User: How does this starting nanobody sit on its target, a nucleotidyltransferase from Adonisia turfae?

Target: MGTAQSLSNTSEKKILTHKAVAASIQENLQSIQSFDVKSLELFGSVARNEATESSDLDFLVDFNSPATFDRYMDLKFFLENLFKCPIDLVTKRSLKPALQATVLKEAIRVA

Starting design: QVQLVESGGGLVQAGGSLRLSCAASGYTSRYKEMGWFRQAPGKEREGVAAMYILYDMELYADSVKGRFTISRDKGKNTVYLQMDSLKPEDTATYYCAALRGYPSSGERFQWGQGTQVTVSS

In silico complex, binder last:
């Protein structure tokens, strides 16, 4: 029986690293792909190795088809359940020009 | 705890337009997404449009894309749904919703009371 393991931290606060996030995403790649995900990238403080115990986990997603309400929410809830922390999920197509340089510079492909 | 009050529903002829408003009060930083669901009689509640507040990211159900536009007024803590080119199949009760931030102690969405939209042919 395969269990998607959240990073064993339910009783202790733990700082996520981008390597740990990437490993968890790879372990769950089939589920991630079932949401029509073309690419998934990590950005923000975890990607910069500047995360704290209170940091959100920030993902940039591109879907094979234009995102729908349901597909976005399903992926967001899946990621929240996997990592047991707040998830910021942003589509690549919605990223404002003013933020593109910053986000894309630090983004790390995880799927 | 956020409270959501919808307004702007009504009766309109096919091809017409309506603008729904959702005023949020008691607003906190505990939610990041707000949006609209709808429920027609005998059908399950379905997502219509959502906005991720931080990035002004817009999401739509396929059935409304190109006809509906979600927007917000930051100064008034109000989210809008502009509904153009309305069809009889858009007839439903429309609910404003706010997604509770993680961790959630219960239901994932905070709901408004709903506003009726009826589109006559």

Reply: All structures and binding effects here come from computed models of the complex, not from measurements. Numbering is sequential along each chain, without an antibody scheme.

In CDR1, binder Lys32 forms salt bridges with target Asp56 and Asp88, while binder Glu33 engages target Tyr72 and Lys76. CDR2 covers the strand carrying target Asp88 and Val90 and joins the framework around target Phe69. CDR3 lies along the helix bearing target Met73, Phe77 and Glu80.

User: What happens if the binder takes tyrosine 52 to lysine, methionine 57 to serine and leucine 99 to methionine?

Reply: Predicted binding is greatly reduced. Lys52 replaces a hydrogen bond to target Asp88 with a salt bridge, but Ser57 gives up methionine's contacts with target Tyr72, Val90 and Thr91, and Met99 leaves target Lys76 and Phe77. The lost packing probably outweighs the new charge pair.

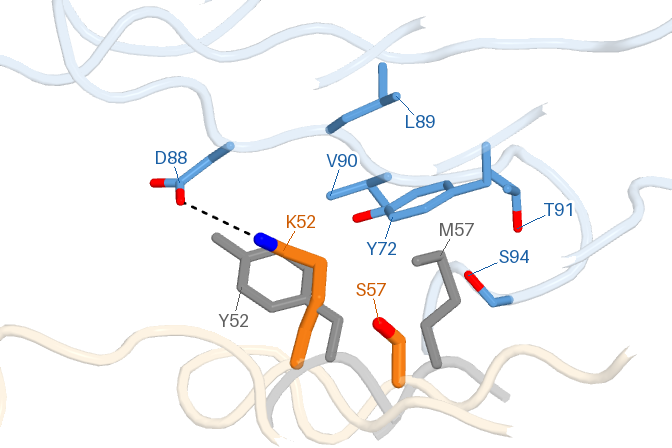
Tyrosine 52 to lysine and methionine 57 to serine, with old side chains gray, new ones orange, and target residues, including Tyr72, Asp88 and Val90, blue. These views use one predicted model apiece and draw its polar contacts as dashes; the text counts only contacts that most of the models share.

User: What about tyrosine 55 to glutamine with leucine 59 to tyrosine?

Reply: The predicted effect is negative, so the start remains the running best. Tyr59 adds contacts with target Ala67, Phe69 and Thr91. However, the Tyr55 ring rests against target Val90 and Leu99, whereas glutamine only skims that area and may cover those nonpolar residues poorly.

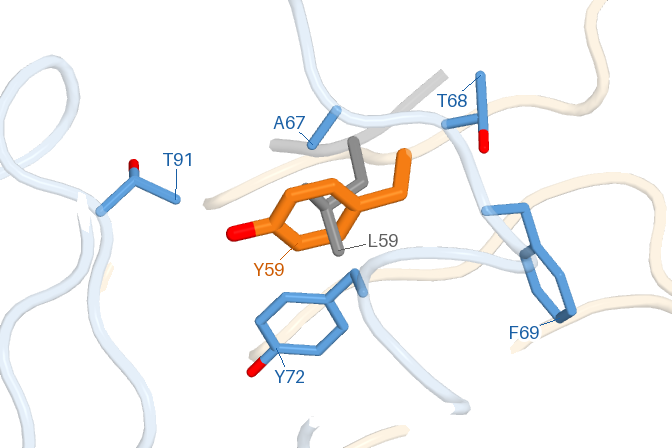
Leucine 59 to tyrosine, near target Ala67, Phe69, Tyr72 and Thr91.

User: And tyrosine 55 to glutamine, leucine 59 to alanine and tyrosine 102 to phenylalanine?

Reply: This variant is predicted to be strongly deleterious. The original side chains meet target residues including Val90, Tyr72 and Glu80, respectively. The variant cannot be placed reliably on the target, so its contacts offer no explanation.

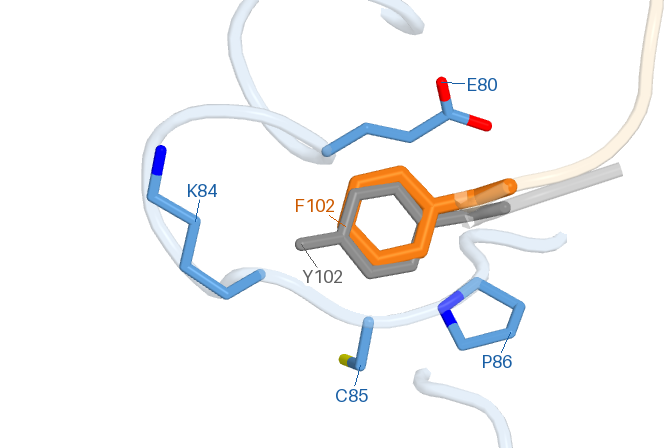
Tyrosine 102 to phenylalanine, with target Glu80, Lys84, Cys85 and Pro86.

User: How do tyrosine 52 to histidine and arginine 108 to tyrosine fare?

Reply: Predicted binding is essentially unchanged. His52 preserves the hydrogen bond to target Asp88, and Tyr108 stays against target Phe77. The salt bridges from binder Arg108 to target Glu80 and from binder Lys32 to target Asp88 disappear, suggesting that neither is indispensable.

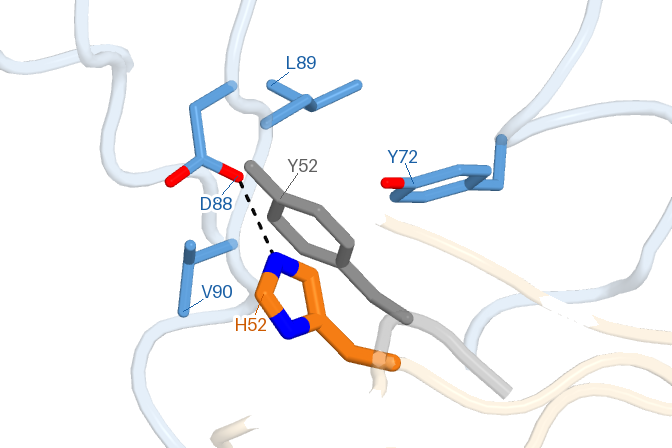
Tyrosine 52 to histidine, near target Tyr72, Asp88 and Val90.

User: What follows from lysine 32 to histidine and leucine 99 to arginine?

Reply: The pair is predicted to be neutral. His32 loses the salt bridges to target Asp56 and Asp88. Arg99 still lies against target Met73 and Phe77 and replaces binder Arg108 as the partner of target Glu80, although it approaches the like charge of target Lys76. Gains and losses may cancel.

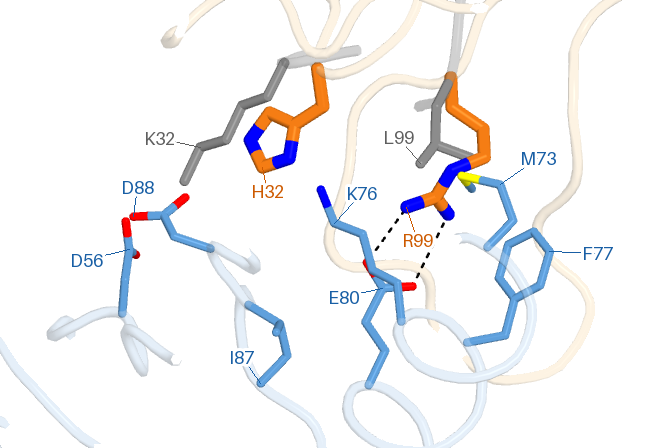
Leucine 99 to arginine and lysine 32 to histidine, with target Asp56, Lys76, Glu80 and Asp88.

User: What about tyrosine 52 to asparagine and leucine 59 to valine?

Reply: Predicted binding is improved, and this variant becomes the running best. Val59 keeps leucine's contact with target Tyr72 and adds target Phe69, while Asn52 loses the hydrogen bond to target Asp88. Elsewhere, binder Tyr55 reaches target Phe43 and binder Arg108 hydrogen-bonds to target Asn81. Smaller side chains may let the surfaces settle together, though neither edit can be credited alone.

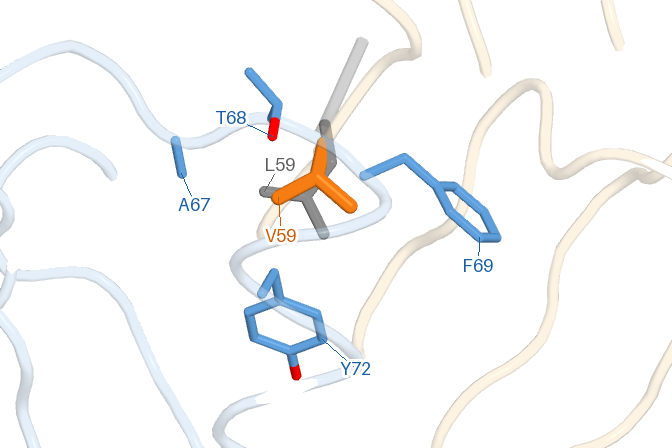
Leucine 59 to valine, beside target Phe69 and Tyr72.

User: On that background, what does tyrosine 102 to tryptophan do?

Reply: Its predicted effect is neutral, and it is not kept. The larger ring retains target Glu80, Lys84 and Cys85 and extends to target Asn81 and Pro86, while binder Met57 loses target Ser94. Extra bulk here appears to bring no net benefit.

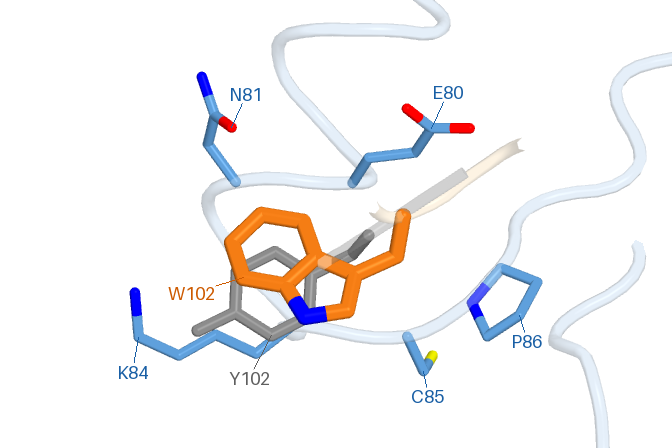
Tyrosine 102 to tryptophan, with target Glu80, Asn81, Lys84 and Pro86.

User: And alanine 50 to leucine, arginine 108 to tyrosine and phenylalanine 109 to glutamate?

Reply: The combination is computed to be unfavorable. Leu50 reaches beyond target Phe69 to Tyr72 and Met73, but Tyr108 drops arginine's polar links to target Glu80 and Asn81, and Glu109 leaves target Phe77. Since Tyr108 also appears in a neutral variant, losing the binder's Phe109 ring is a plausible cause.

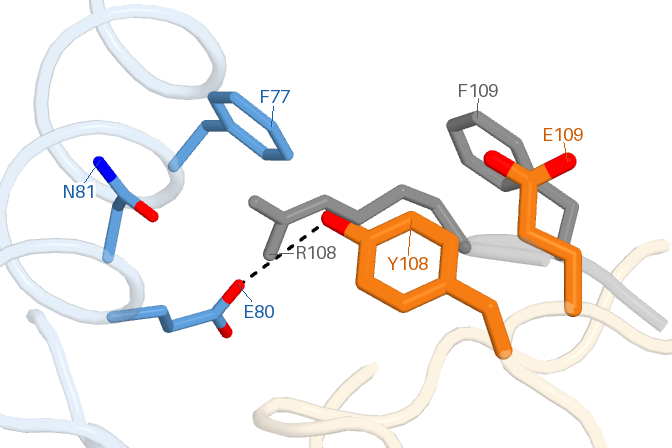
Arginine 108 to tyrosine and phenylalanine 109 to glutamate, near target Phe77, Glu80 and Asn81.

User: What does glutamate 33 to aspartate do?

Reply: It leaves predicted binding about the same, so the running best keeps Glu33. The shorter acid still hydrogen-bonds to target Tyr72 and pairs with target Lys76, so either length seems to serve.

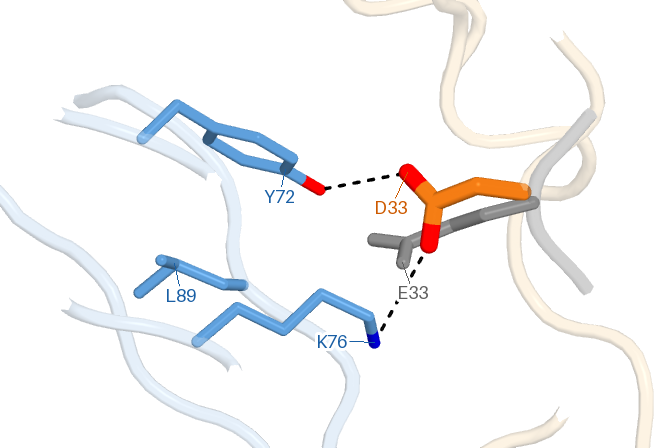
Glutamate 33 to aspartate, beside target Tyr72 and Lys76.

User: How about leucine 54 to histidine, leucine 99 to glycine and tyrosine 102 to arginine?

Reply: Together they are predicted to be neutral. Gly99 gives up target Met73, Lys76 and Phe77, and Arg102 trades tyrosine's contacts for target Pro86. In possible compensation, His54 hydrogen-bonds to target Asp88, where leucine has no lasting partner, and binder Lys32 settles against target Pro86, Ile87 and Asp88.

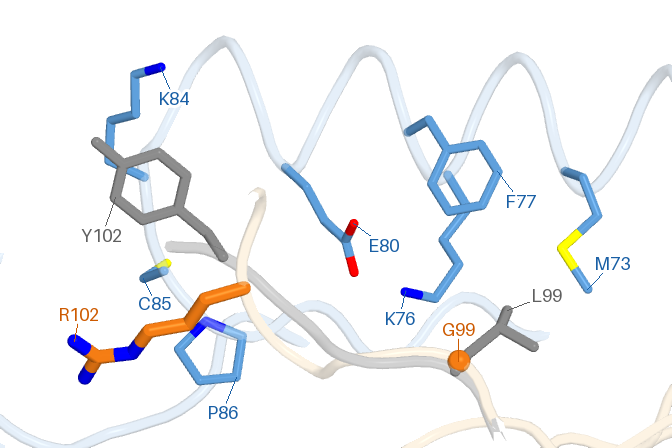
Tyrosine 102 to arginine and leucine 99 to glycine, with target Met73, Phe77, Glu80 and Pro86.

User: What comes of leucine 54 to glycine, tyrosine 55 to aspartate and arginine 100 to asparagine?

Reply: The predicted effect is strongly negative. Binder positions 54 and 100 have no stable contact before or after, which points toward position 55. Aspartate loses the ring's fit against target Phe43, Val90 and Leu99, a nonpolar patch that should suit a short, charged side chain poorly. Binder Met57 also slips off target Val90.

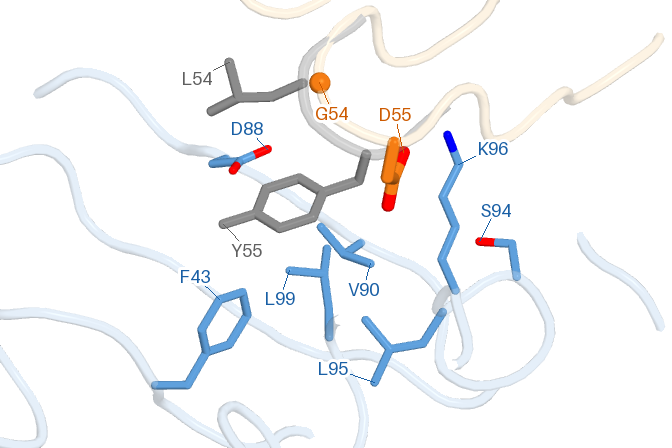
Tyrosine 55 to aspartate and leucine 54 to glycine, near target Phe43, Val90 and Leu99.

User: And leucine 99 to isoleucine in the binder?

Reply: This edit is predicted to be beneficial and joins the running best. Ile99 keeps target Met73 and Phe77 but releases target Lys76. Binder Glu33 now touches target Met73, and binder Asn52 hydrogen-bonds to target Asp88. Branching closer to the backbone may fit this helix face better and let neighboring residues adjust.

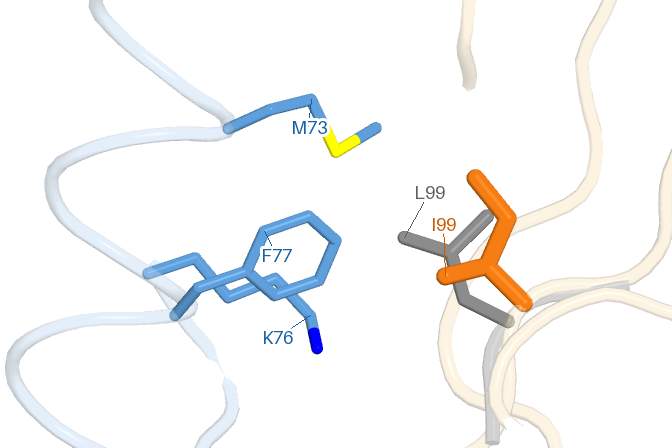
Leucine 99 to isoleucine, beside target Met73, Lys76 and Phe77.

User: What about asparagine 52 to phenylalanine with glycine 101 to alanine?

Reply: Predicted binding is reduced. Phenylalanine cannot supply asparagine's hydrogen bond to target Asp88 and only grazes target Tyr72, while binder Glu33 loses packing against target Tyr72 and Met73. Ala101, like glycine, makes little contact, so position 52 is the likelier cause, though a backbone effect remains possible.

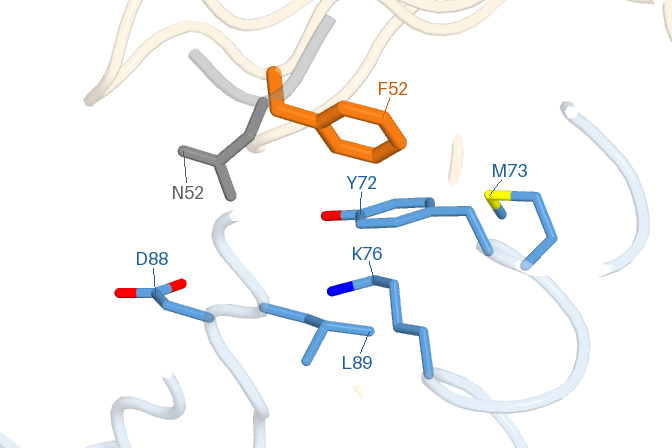
Asparagine 52 to phenylalanine, with target Tyr72, Met73 and Asp88.

User: How do lysine 32 to glutamate, tyrosine 102 to histidine and phenylalanine 109 to threonine fare?

Reply: They are computed to be unfavorable. Glu32 gains a salt bridge to target Lys76 but loses lysine's bridges and sits near the like charges of target Asp56 and Glu80. His102 keeps a backbone hydrogen bond with target Glu80 but leaves target Cys85 and Pro86, and binder Thr109 and Arg108 both lose target Phe77. Repulsion and lost packing may each contribute.

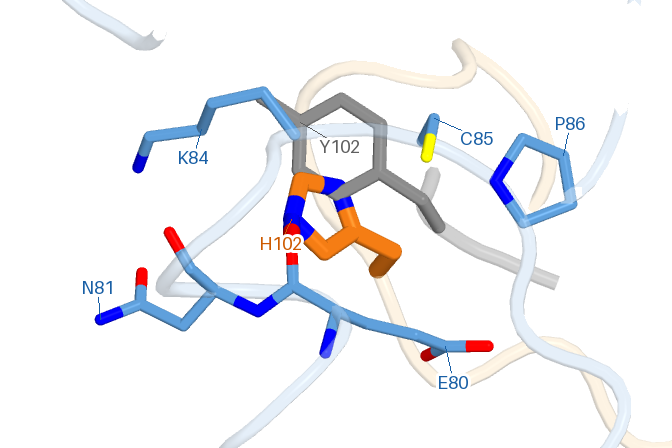
Tyrosine 102 to histidine, near target Glu80, Asn81 and Lys84.

User: What happens with tyrosine 55 to proline and tyrosine 102 to methionine?

Reply: Predicted binding is sharply reduced. In the running best, Tyr55 spans target Phe43, Asp88, Val90 and Leu99 and hydrogen-bonds to target Asp58. Proline retains only target Val90 and may also distort CDR2, since binder Asn52 and Met57 lose contacts too. Met102 holds on to target Pro86 alone.

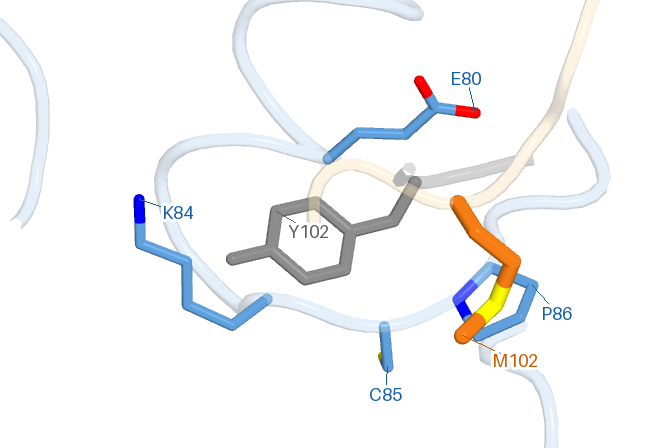
Tyrosine 102 to methionine, with target Glu80, Lys84, Cys85 and Pro86.

User: And glutamate 33 to glutamine, tyrosine 55 to arginine and glycine 101 to histidine?

Reply: This variant is computed to be highly unfavorable. Arg55 forms salt bridges with target Asp58 and Asp88 but leaves target Leu99, and binder Lys32 loses its own bridge to target Asp88. Uncharged Gln33 cannot form the bridge to target Lys76, while His101 leans on target Pro86. The new charge pairs apparently fail to repay what is lost.

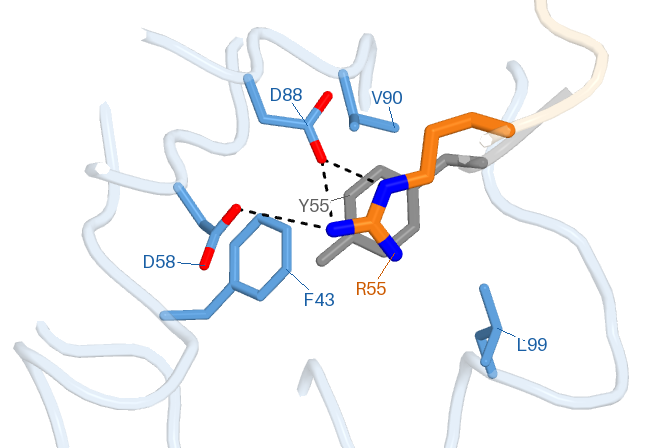
Tyrosine 55 to arginine, near target Phe43, Asp58, Asp88 and Leu99.

User: What about arginine 100 to isoleucine, glycine 101 to serine and tyrosine 102 to leucine?

Reply: The predicted effect is neutral, and the running best stands. Ile100 remains peripheral, Ser101 adds a hydrogen bond to target Glu80, and Leu102 reproduces tyrosine's contacts with target Glu80, Lys84, Cys85 and Pro86. Binder position 102 therefore seems not to need a ring.

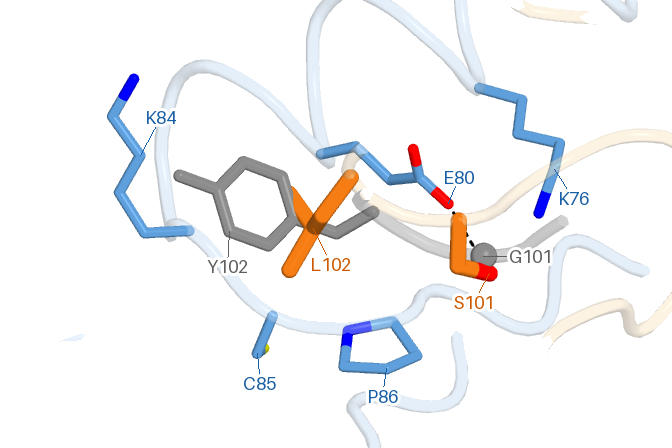
Tyrosine 102 to leucine and glycine 101 to serine, with target Glu80, Lys84 and Pro86.

User: How about glutamate 33 to aspartate, leucine 54 to alanine and arginine 100 to glycine?

Reply: The predicted effect is positive, and all three edits enter the running best. Asp33 keeps the links to target Tyr72 and Lys76, while Ala54 and Gly100, like their predecessors, only brush the target. Binder Lys32 gains packing against target Asp56, Pro86 and Ile87, and binder Arg108 no longer sits near the like charge of target Lys76. Asp33 alone is neutral on an earlier background, so trimming the peripheral side chains may help indirectly, but no variant isolates that.

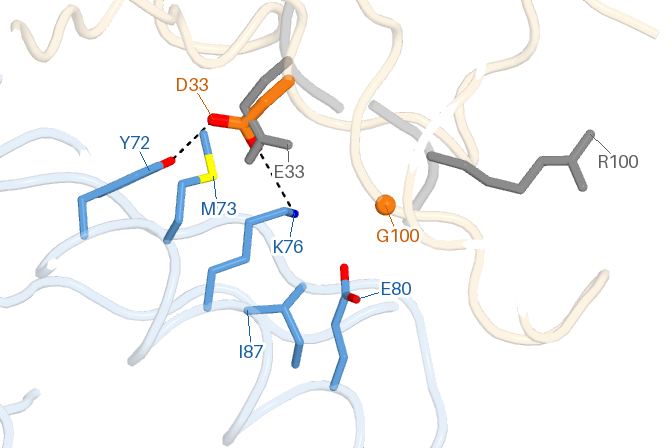
Glutamate 33 to aspartate and arginine 100 to glycine, near target Tyr72, Lys76 and Glu80.

User: What follows from aspartate 33 to threonine, tyrosine 55 to aspartate and arginine 108 to glycine?

Reply: These edits are predicted to be strongly deleterious. Thr33 loses the links to target Tyr72 and Lys76, Asp55 largely vacates the patch around target Phe43 and Val90, and Gly108 gives up target Phe77, Glu80 and Asn81. The cost is probably shared across the CDRs.

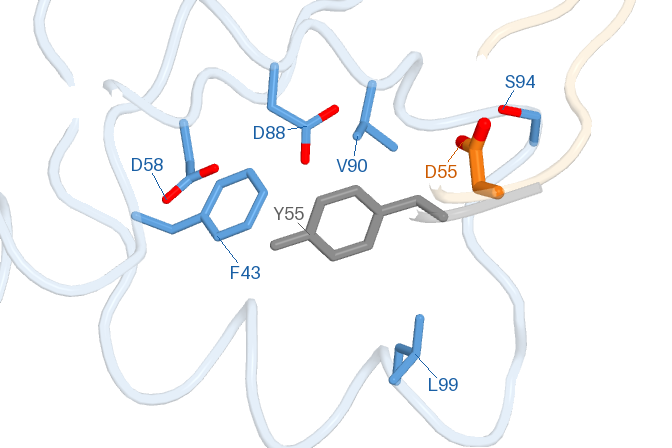
Tyrosine 55 to aspartate, with target Phe43, Asp58, Val90 and Leu99.

User: Which design is best overall, and what does this target want from a binder?

Reply: The best carries glutamate 33 to aspartate, tyrosine 52 to asparagine, leucine 54 to alanine, leucine 59 to valine, leucine 99 to isoleucine and arginine 100 to glycine. Its predicted binding is greatly improved over the start, and its interface is modelled with confidence.

Final design: QVQLVESGGGLVQAGGSLRLSCAASGYTSRYKDMGWFRQAPGKEREGVAAMNIAYDMEVYADSVKGRFTISRDKGKNTVYLQMDSLKPEDTATYYCAAIGGYPSSGERFQWGQGTQVTVSS

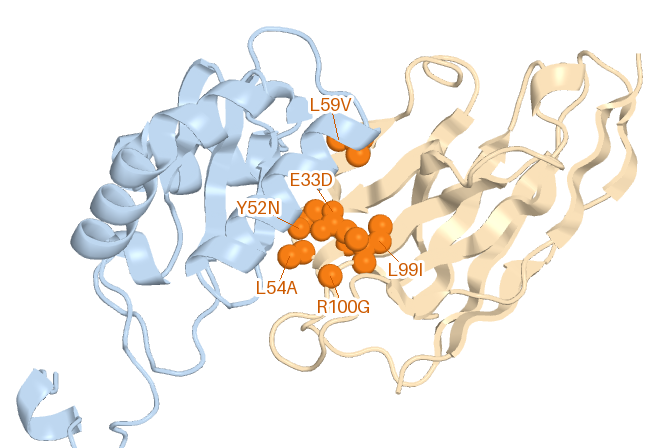
The whole final complex, with the target pale blue, the binder pale orange and side chains that differ from the start as orange spheres.

The predictions favor tyrosine at binder position 55, covering target Phe43, Val90 and Leu99 and hydrogen-bonding to target Asp58. Every variant replacing it fares worse, though always alongside other edits. They also favor nonpolar packing by binder Met57 on target Tyr72 and Val90, binder Val59 on target Phe69 and Tyr72, and binder Ile99 and Phe109 around target Phe77. Only Ile99 shows its benefit as a lone edit.

Among polar contacts, they favor an acid at binder position 33 for target Tyr72 and Lys76, and a small hydrogen-bonding residue at binder position 52 for target Asp88. Binder Lys32 and Arg108 complement the target's acids, although each is replaced in a neutral variant. Binder positions 54 and 100 can be small, and 102 tolerates several side chains.

The predictions argue against removing the rings at binder positions 55 and 109, shrinking binder Met57, placing an acid at binder position 32 or removing the one at 33, and trading nonpolar packing for extra salt bridges.